Student: The target is a peptidoglycan-binding protein from Xanthomonas: DVWNSKADALGSAANYLKQNNWTSAVPWGQEVQLSAGFDYAQADLTIKKTVAEWQRLGVAPRKPIAPALAQQRASVLLPTGYRGPAFLVFDNFRSILRYNNSTAYALAVGLLADGYAGRAGVEQPWPKDDPPLNSTDQITELQQRLTDKGFDVGGIDGVLGAQTRQGIRAFQRIQQLPQDGYASTSLLARLRAA

The starting minibinder is: SISEENKKLIEEIIGLLPKYSKKEAGQIIILAAAIMNLKDKKKQKKMLKKLLKALKNGDIDLEKLFKELRKEMNEEEKKKADNYEKLFDAFKN

Predicted starting complex, target first:
């Protein structure tokens, strides 16, 4: 069992920071800018491409990425959808998520590691409205409503997983919204009204 | 960059995380990250010492400490602090 207790998730975050010697050859990730034509359906932790491939697809680093990382596999993350900051994240980020399945937690650990190493924090402000759904009940309702409308979410379990994000994107397509997979209060409101 | 003294303060803060709940540890990590965004290294040290003292004493009013941090920030830093505050608020539930 990866989870022996709540202390294991906390110990793993501390261990991650210690093991990187507070500096790392392969960091957790960094903030990026996305081109106007970027396909937001590509912004998902299940989609891995090299840094070089992402750059060709319109992912521009806000700070130079070391050339040695060009072939490193990464994913694009939009924690608050297309209107918020974007991140290019490496496998170290995924390891943090394994112990605490919370993007906020993983970002916090990564940002603290950056601060310890003397690197800059997040530059783009997060949206002031349309927060993410923050309770199991809201996520369960979202999953139920998507299922009732014929979208495949992989089950109604209160967990915002890959299949739920795909169901969100399918609904977003029909609604002519950006397909960012972002489970937000406005998305749930749309589902309630549809 | 970060001073060697401030690195040691962060290491001490990280060492205390196991004494706190998962939610509290998340908030502590976010607050520490927000402090590291202060450009003034002396202000960083001041706020890291306040956080460390609170954690050693078990006095964990992290919202009060976040408000004190904002008082140390210039206008550019306050705008960036909003990002950390949203992450901080994610752990209140």
């Amino acid at each position: 069992d990866v989870w022996n207790s709540k202390a294991d998730a906390l110990g793993s975050a501390a261990n991650y920071l210690k093991q990187n010697n507070w500096t790392s050859a392969v960091p957790w990730g960094q903030e990026v800018q996305l081109s106007a034509g970027f396909d937001y359906a590509q912004a998902d932790l299940t989609i891995k491409k090299t840094v070089a491939e992402w750059q060709r697809l319109g992912v521009a680093p806000r700070k130079p990425i070391a050339p040695a990382l060009a072939q490193q596999r990464a994913s694009v993350l939009l924690p608050t959808g297309y209107r918020g900051p974007a991140f290019l994240v490496f496998d170290n980020f995924r390891s943090i998520l394994r112990y605490n399945n919370s993007t906020a937690y993983a970002l916090a650990v990564g940002l603290l590691a950056d601060g310890y190493a003397g690197r800059a924090g997040v530059e783009q402000p997060w949206p002031k409205d349309d927060p993410p759904l923050n309770s199991t009940d809201q996520i369960t309702e979202l999953q139920q409503r998507l299922t009732d409308k014929g979208f495949d979410v992989g089950g109604i379990d209160g967990v915002l997983g890959a299949q739920t994000r795909q169901g969100i994107r399918a609904f977003q397509r029909i609604q002519q919204l950006p397909q960012d997979g972002y489970a937000s209060t406005s998305l749930l409101a749309r589902l309630r009204a549809a | 960059s970060i001073s060697e003294e401030n690195k040691k303060l962060i290491e001490e803060i990280i060492g205390l995380l196991p004494k706190y709940s998962k939610k509290e540890a998340g908030q502590i990590i976010i607050l520490a990250a927000a402090i590291m965004n202060l450009k003034d290294k002396k202000k960083q040290k001041k706020m890291l010492k306040k956080l460390l003292k609170a954690l050693k004493n078990g006095d964990i009013d992290l919202e009060k400490l976040f408000k004190e941090l904002r008082k140390e920030m210039n206008e550019e830093e306050k705008k960036k602090a909003d990002n950390y505050e949203k992450l901080f608020d994610a752990f209140k539930n």

Tutor: All structures and binding changes here are computed predictions, not laboratory measurements.

Student: Is mutating the binder's Lys7 to Ile, Glu11 to Tyr and Lys80 to Val favourable for binding?

Tutor: No, it is predicted to be very unfavourable. In the starting design, Lys7 and Glu11 in helix 1 rest against target Tyr116, with Glu11 also hydrogen bonding to it, while Lys80 in helix 5 only grazes target Val122. Disturbing the Tyr116 contacts may be the cost, but the variant has no reliable pose, and no single mutation can be blamed.

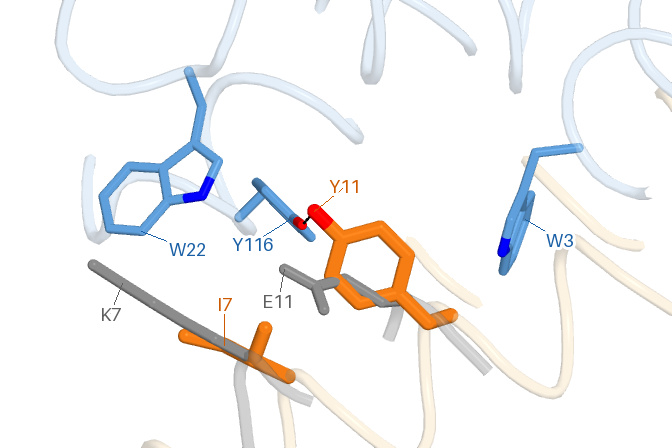
Glu11 to Tyr and Lys7 to Ile, with old side chains gray, new ones orange, and target Trp3, Trp22 and Tyr116 blue. Only one of the repeated predictions is pictured each time, with dashes for its possible hydrogen bonds; the discussion ignores those that don't recur across predictions.

Student: Does the binder attach better with Tyr84 to Glu, Phe91 to Leu and Asn93 to Gly?

Tutor: No, it is predicted to attach far less well. In helix 5, Tyr84 normally covers target Leu111, and Phe91 meets target Ala104 and Tyr105. The terminal Asn93 hardly reaches target Asn134. The variant cannot be placed with confidence, but removing two aromatic rings and adding a charge probably suits this nonpolar surface poorly.

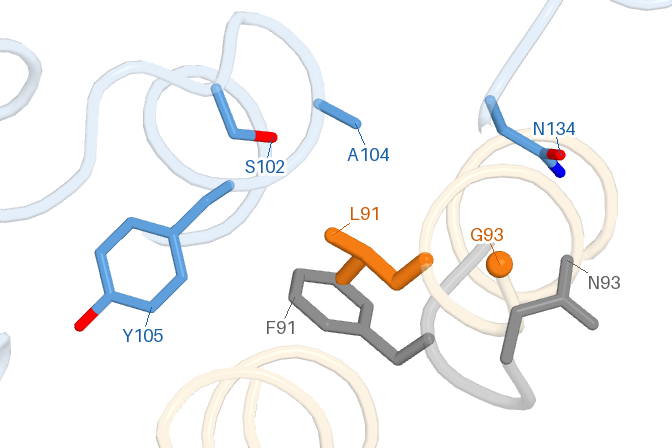
Phe91 to Leu and Asn93 to Gly, with target Ser102, Ala104, Tyr105 and Asn134.

Student: Would Tyr84 to Ile alone loosen the binder's grip?

Tutor: Yes, the modelled grip loosens. Isoleucine gives up target Leu111 and only brushes Trp126. The pose shifts, and although some contacts form elsewhere, binder Pro18, Ile29 and Ala33 lose target Leu10, Leu112 and Leu111, respectively. Being hydrophobic is apparently not enough at position 84.

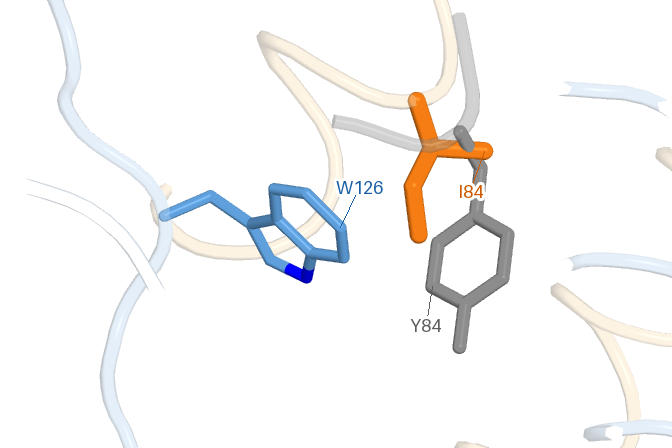
Tyr84 to Ile beside target Trp126, with the old binder laid onto the new pose.

Student: Are Ile10 to Met, Ala32 to Tyr and Phe91 to Tyr favourable together?

Tutor: No, the prediction is strongly unfavourable, with no trustworthy pose. Ile10 in helix 1 ordinarily touches target Tyr116, Ala32 in helix 2 touches target Leu112, and Phe91 lies on target Ala104 and Tyr105. Tyrosine may not fit in an alanine's space, though either of the other mutations could contribute.

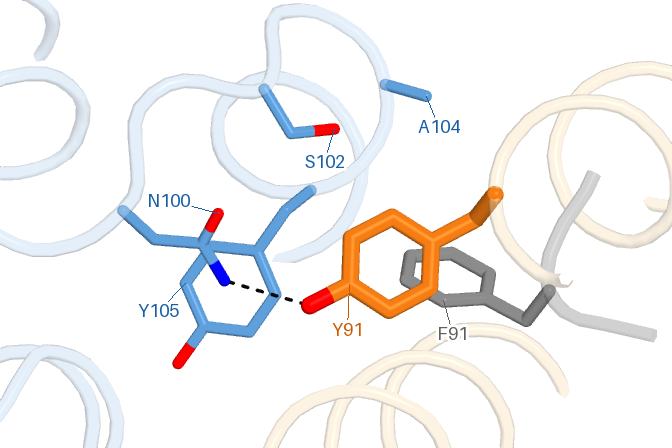
Phe91 to Tyr, with target Asn100, Ser102, Ala104 and Tyr105.

Student: After Ile29 to Trp, does the binder attach better?

Tutor: No, it is expected to attach less well. Ile29 in helix 2 nestles among target Tyr105, Ala108, Val109 and Leu112. The variant's placement is uncertain, but tryptophan's large, rigid rings plausibly overfill that site.

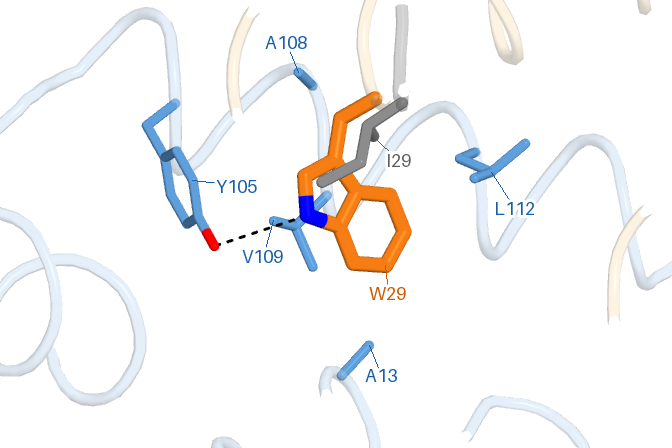
Ile29 to Trp, with target Ala13, Tyr105, Ala108, Val109 and Leu112.

Student: Would the Leu87 to Met variant lose grip?

Tutor: No, its predicted grip stays about the same. Leu87 in helix 5 contacts target Ala104 and Trp126. The more flexible methionine keeps Trp126 and exchanges Ala104 for target Leu107, Ala108 and Leu111. Touching more residues brings no clear benefit, so leucine stays.

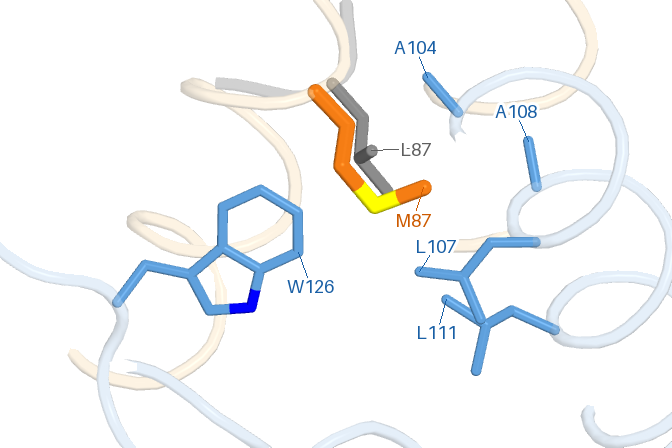
Leu87 to Met, with target Ala104, Leu107, Ala108, Leu111 and Trp126.

Student: Is Gly26 to Met a favourable mutation?

Tutor: No, it is computed to be unfavourable. Gly26 in helix 2 lies just within reach of target Tyr105. There may be no room for a long side chain, although no dependable pose emerges to confirm that.

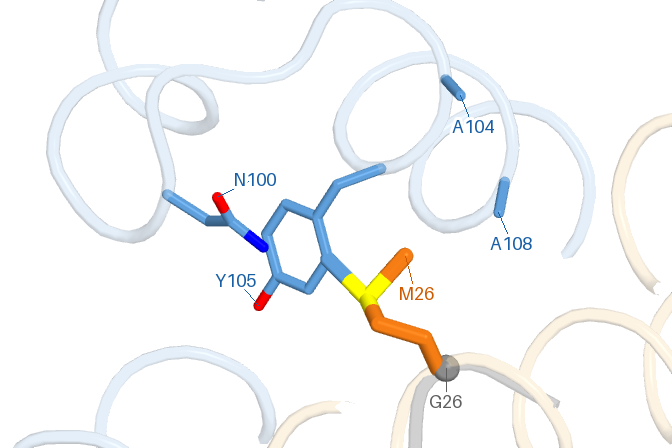
Gly26 to Met, with target Asn100, Ala104, Tyr105 and Ala108.

Student: Does Tyr84 to His help the binder attach?

Tutor: No, predicted attachment is much weaker, and the pose is unresolved. Histidine keeps a ring but is smaller and more polar. Taken with the isoleucine variant, this suggests that the surface around target Leu111 prefers tyrosine's reach and broad aromatic face.

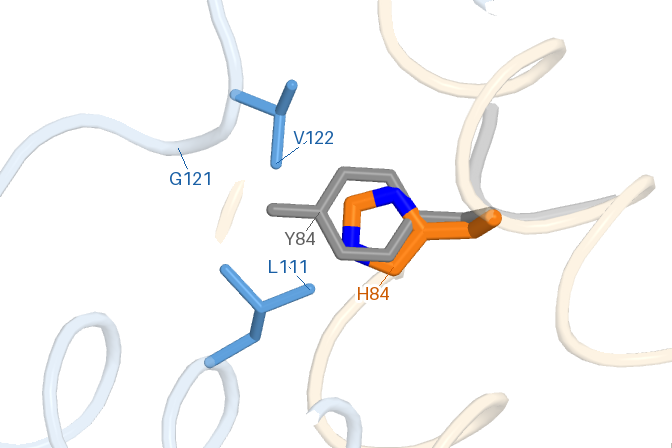
Tyr84 to His, with target Leu111, Gly121 and Val122.

Student: Would Met36 to Arg cost the binder grip?

Tutor: Yes, the modelled grip loosens greatly. Met36 in helix 2 lies against target Gly115, where the lack of a side chain allows a close approach to the backbone. Arginine's charge or extra length may be hard to accommodate there, but the variant gives no reliable structure to inspect.

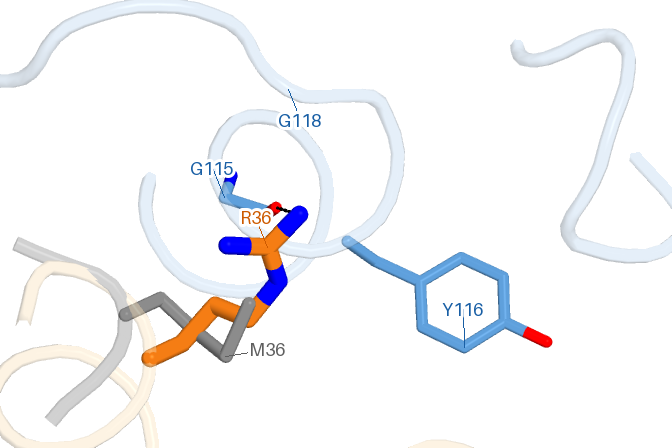
Met36 to Arg, with target Gly115, Tyr116 and Gly118.

Student: Does Asn83 to Ile favour binding?

Tutor: It is predicted to be neutral. Asn83 in helix 5 hydrogen bonds to the target backbone at Gln124 and Trp126. Isoleucine's side chain cannot make those bonds and instead leans on target Pro85, Phe87, Val122 and Trp126. Nonpolar packing seems to offset the loss, and the mutation is not kept.

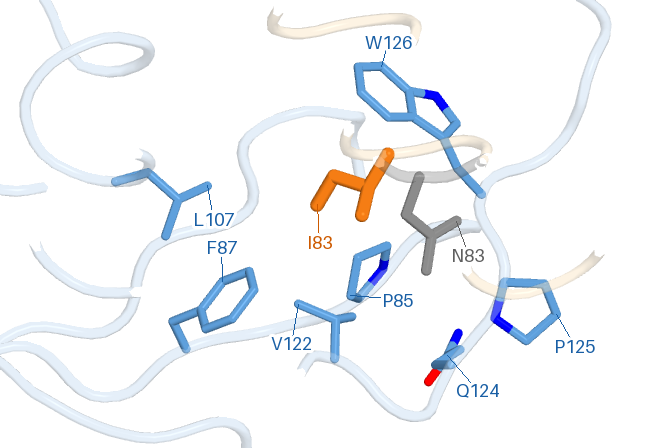
Asn83 to Ile, with target Pro85, Phe87, Val122, Gln124 and Trp126.

Student: With Glu11 to Leu, Ile14 to Met and Leu17 to Ser, does the binder attach better?

Tutor: No, it is expected to attach about as before. Along helix 1, Leu11 still touches target Tyr116 but lacks the hydrogen bond, and Ser17 lets go of target Leu10. Met14 keeps target Ala14 and Leu17 while adding Ala13 and Leu112. Gains and losses may cancel, and the starting sequence remains the working design.

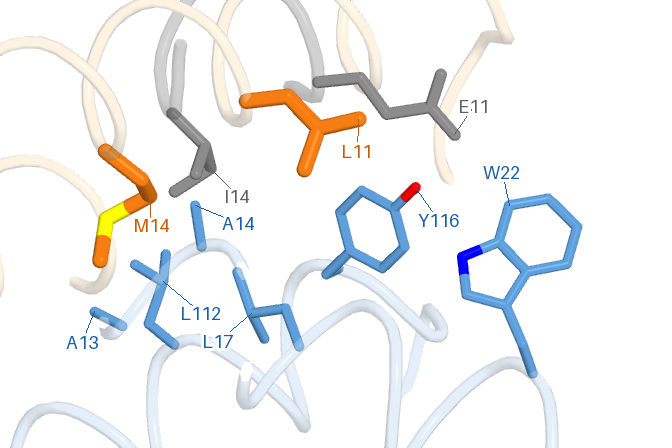
Ile14 to Met and Glu11 to Leu, with target Ala13, Ala14, Leu17, Trp22, Leu112 and Tyr116.

Student: Would the Lys86 to Tyr variant lose grip?

Tutor: No, its predicted grip tightens greatly. Lys86 in helix 5 touches target Trp126 and hydrogen bonds to the backbone of Pro127. Tyrosine spreads across target Trp126, Lys128 and Pro131, bonding to the Lys128 backbone instead, and binder Asp82 now meets Lys128 too. A broad ring with a polar tip seems well matched to this target loop. This becomes the working design.

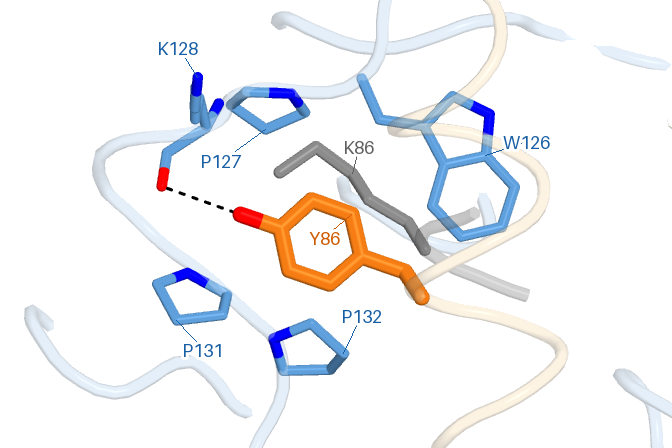
Lys86 to Tyr, with target Trp126, Pro127, Lys128, Pro131 and Pro132.

Student: On that design, are Ile14 to Val, Met36 to Gln and Ala90 to Gln favourable?

Tutor: Yes, together they are predicted to be favourable. The smaller Val14 retains target Ala14, Leu17 and Trp22 but loses Leu112, which Ile14 reaches in the working design. Gln36 stays on target Gly115, and its neutral amide adds hydrogen bonds to the backbone of Leu112 and Tyr116. In helix 5, Ala90 only skims target Ala104, whereas Gln90 rests on target Pro132. Hydrogen bonds from binder Asn83 and Tyr84 are also rearranged or lost. No mutation can take sole credit, and all three carry forward.

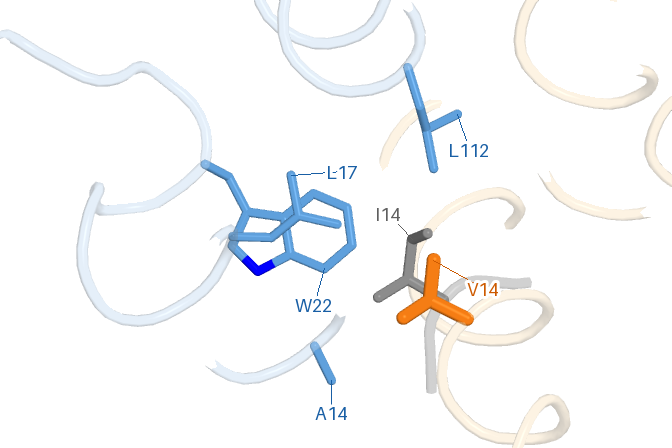
Ile14 to Val, with target Ala14, Leu17, Trp22 and Leu112.

Student: Does adding Asn37 to Leu make the binder attach better?

Tutor: Yes, it is modelled to attach better. Its own contacts do not explain why: Asn37 in helix 2 scarcely meets target Gly121, and leucine has no consistent target contact. The effect may be indirect, since binder Tyr84 gains target Gly121, binder Leu87 gains target Leu107, and binder Asn83 regains its bond to the target's Gln124 backbone. However, binder Gln36 loses its bond to target Tyr116. Leu37 joins the working design.

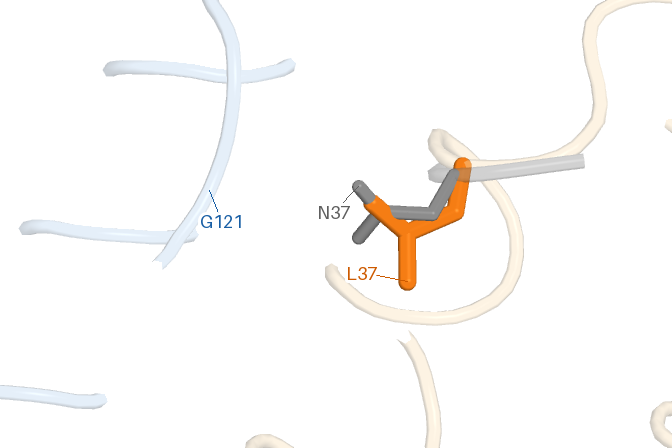
Asn37 to Leu, with target Gly121.

Student: In this background, would Tyr84 to Ile loosen the grip?

Tutor: Yes, the computed grip loosens again. Tyrosine lies against target Leu111 and Gly121, while isoleucine only grazes Gly121. Binder Glu11, Lys22 and Asn83 each lose a hydrogen bond to the target, suggesting that Tyr84 helps seat the wider interface. Tyrosine stays.

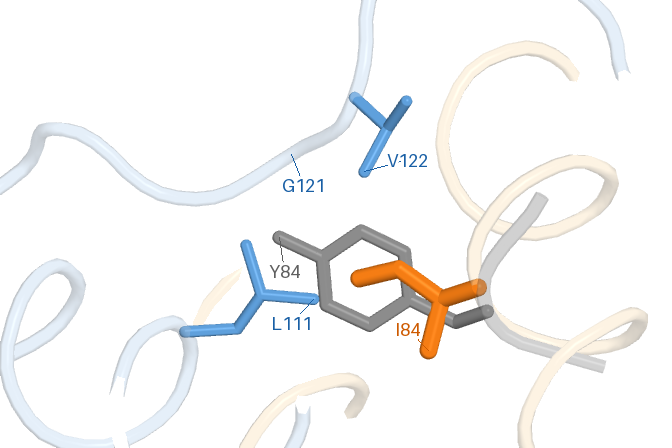
Tyr84 to Ile, with target Leu111, Gly121 and Val122.

Student: Is Ser1 to Arg favourable?

Tutor: The prediction is neither favourable nor harmful. At the binder's loop end, either residue makes only glancing contact with target Gly118, so the added charge apparently finds no partner. Serine is retained.

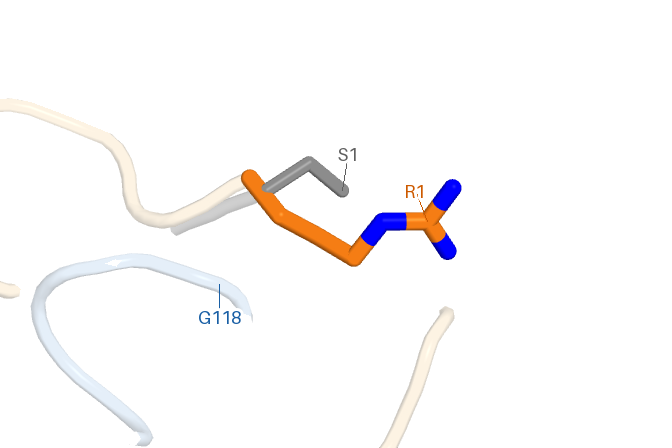
Ser1 to Arg, with target Gly118.

Student: Which design ranks best overall?

Tutor: The one carrying Ile14 to Val, Met36 to Gln, Asn37 to Leu, Lys86 to Tyr and Ala90 to Gln. It is predicted to bind far better than the start, with a confidently modelled interface.

Its sequence is: SISEENKKLIEEIVGLLPKYSKKEAGQIIILAAAIQLLKDKKKQKKMLKKLLKALKNGDIDLEKLFKELRKEMNEEEKKKADNYEYLFDQFKN

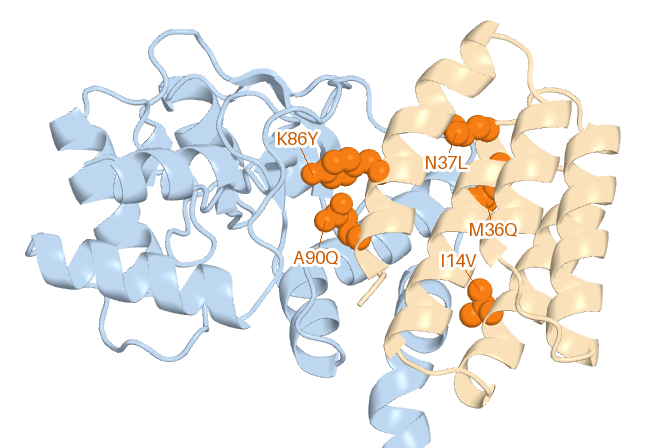
The whole final complex, with the target pale blue, the binder pale orange and side chains that differ from the start as orange spheres.

Student: What does this target want from a binder?

Tutor: The predictions favour compact nonpolar side chains against the target helix running through Ala108, Leu111 and Leu112, supplied by binder Ile29, Ile30 and Ala33. Binder Ile2, Lys7, Ile10 and Glu11 gather around target Tyr116, although the Glu11 hydrogen bond may be dispensable.

In helix 5 they favour aromatic rings: Tyr84 on target Leu111 and Gly121, and Tyr86 on target Thr80, Trp126 and Lys128. Binder Phe91 covers target Ala104 and Tyr105, but is never changed alone. Position 83 accepts asparagine or isoleucine, and position 87 leucine or methionine. Leu37 is favoured, perhaps indirectly, while Val14, Gln36 and Gln90 are supported only as a group.

They argue against bulky replacements at binder positions 26 and 29, and possibly 32, against arginine at 36, and against trading Tyr84 for a smaller side chain.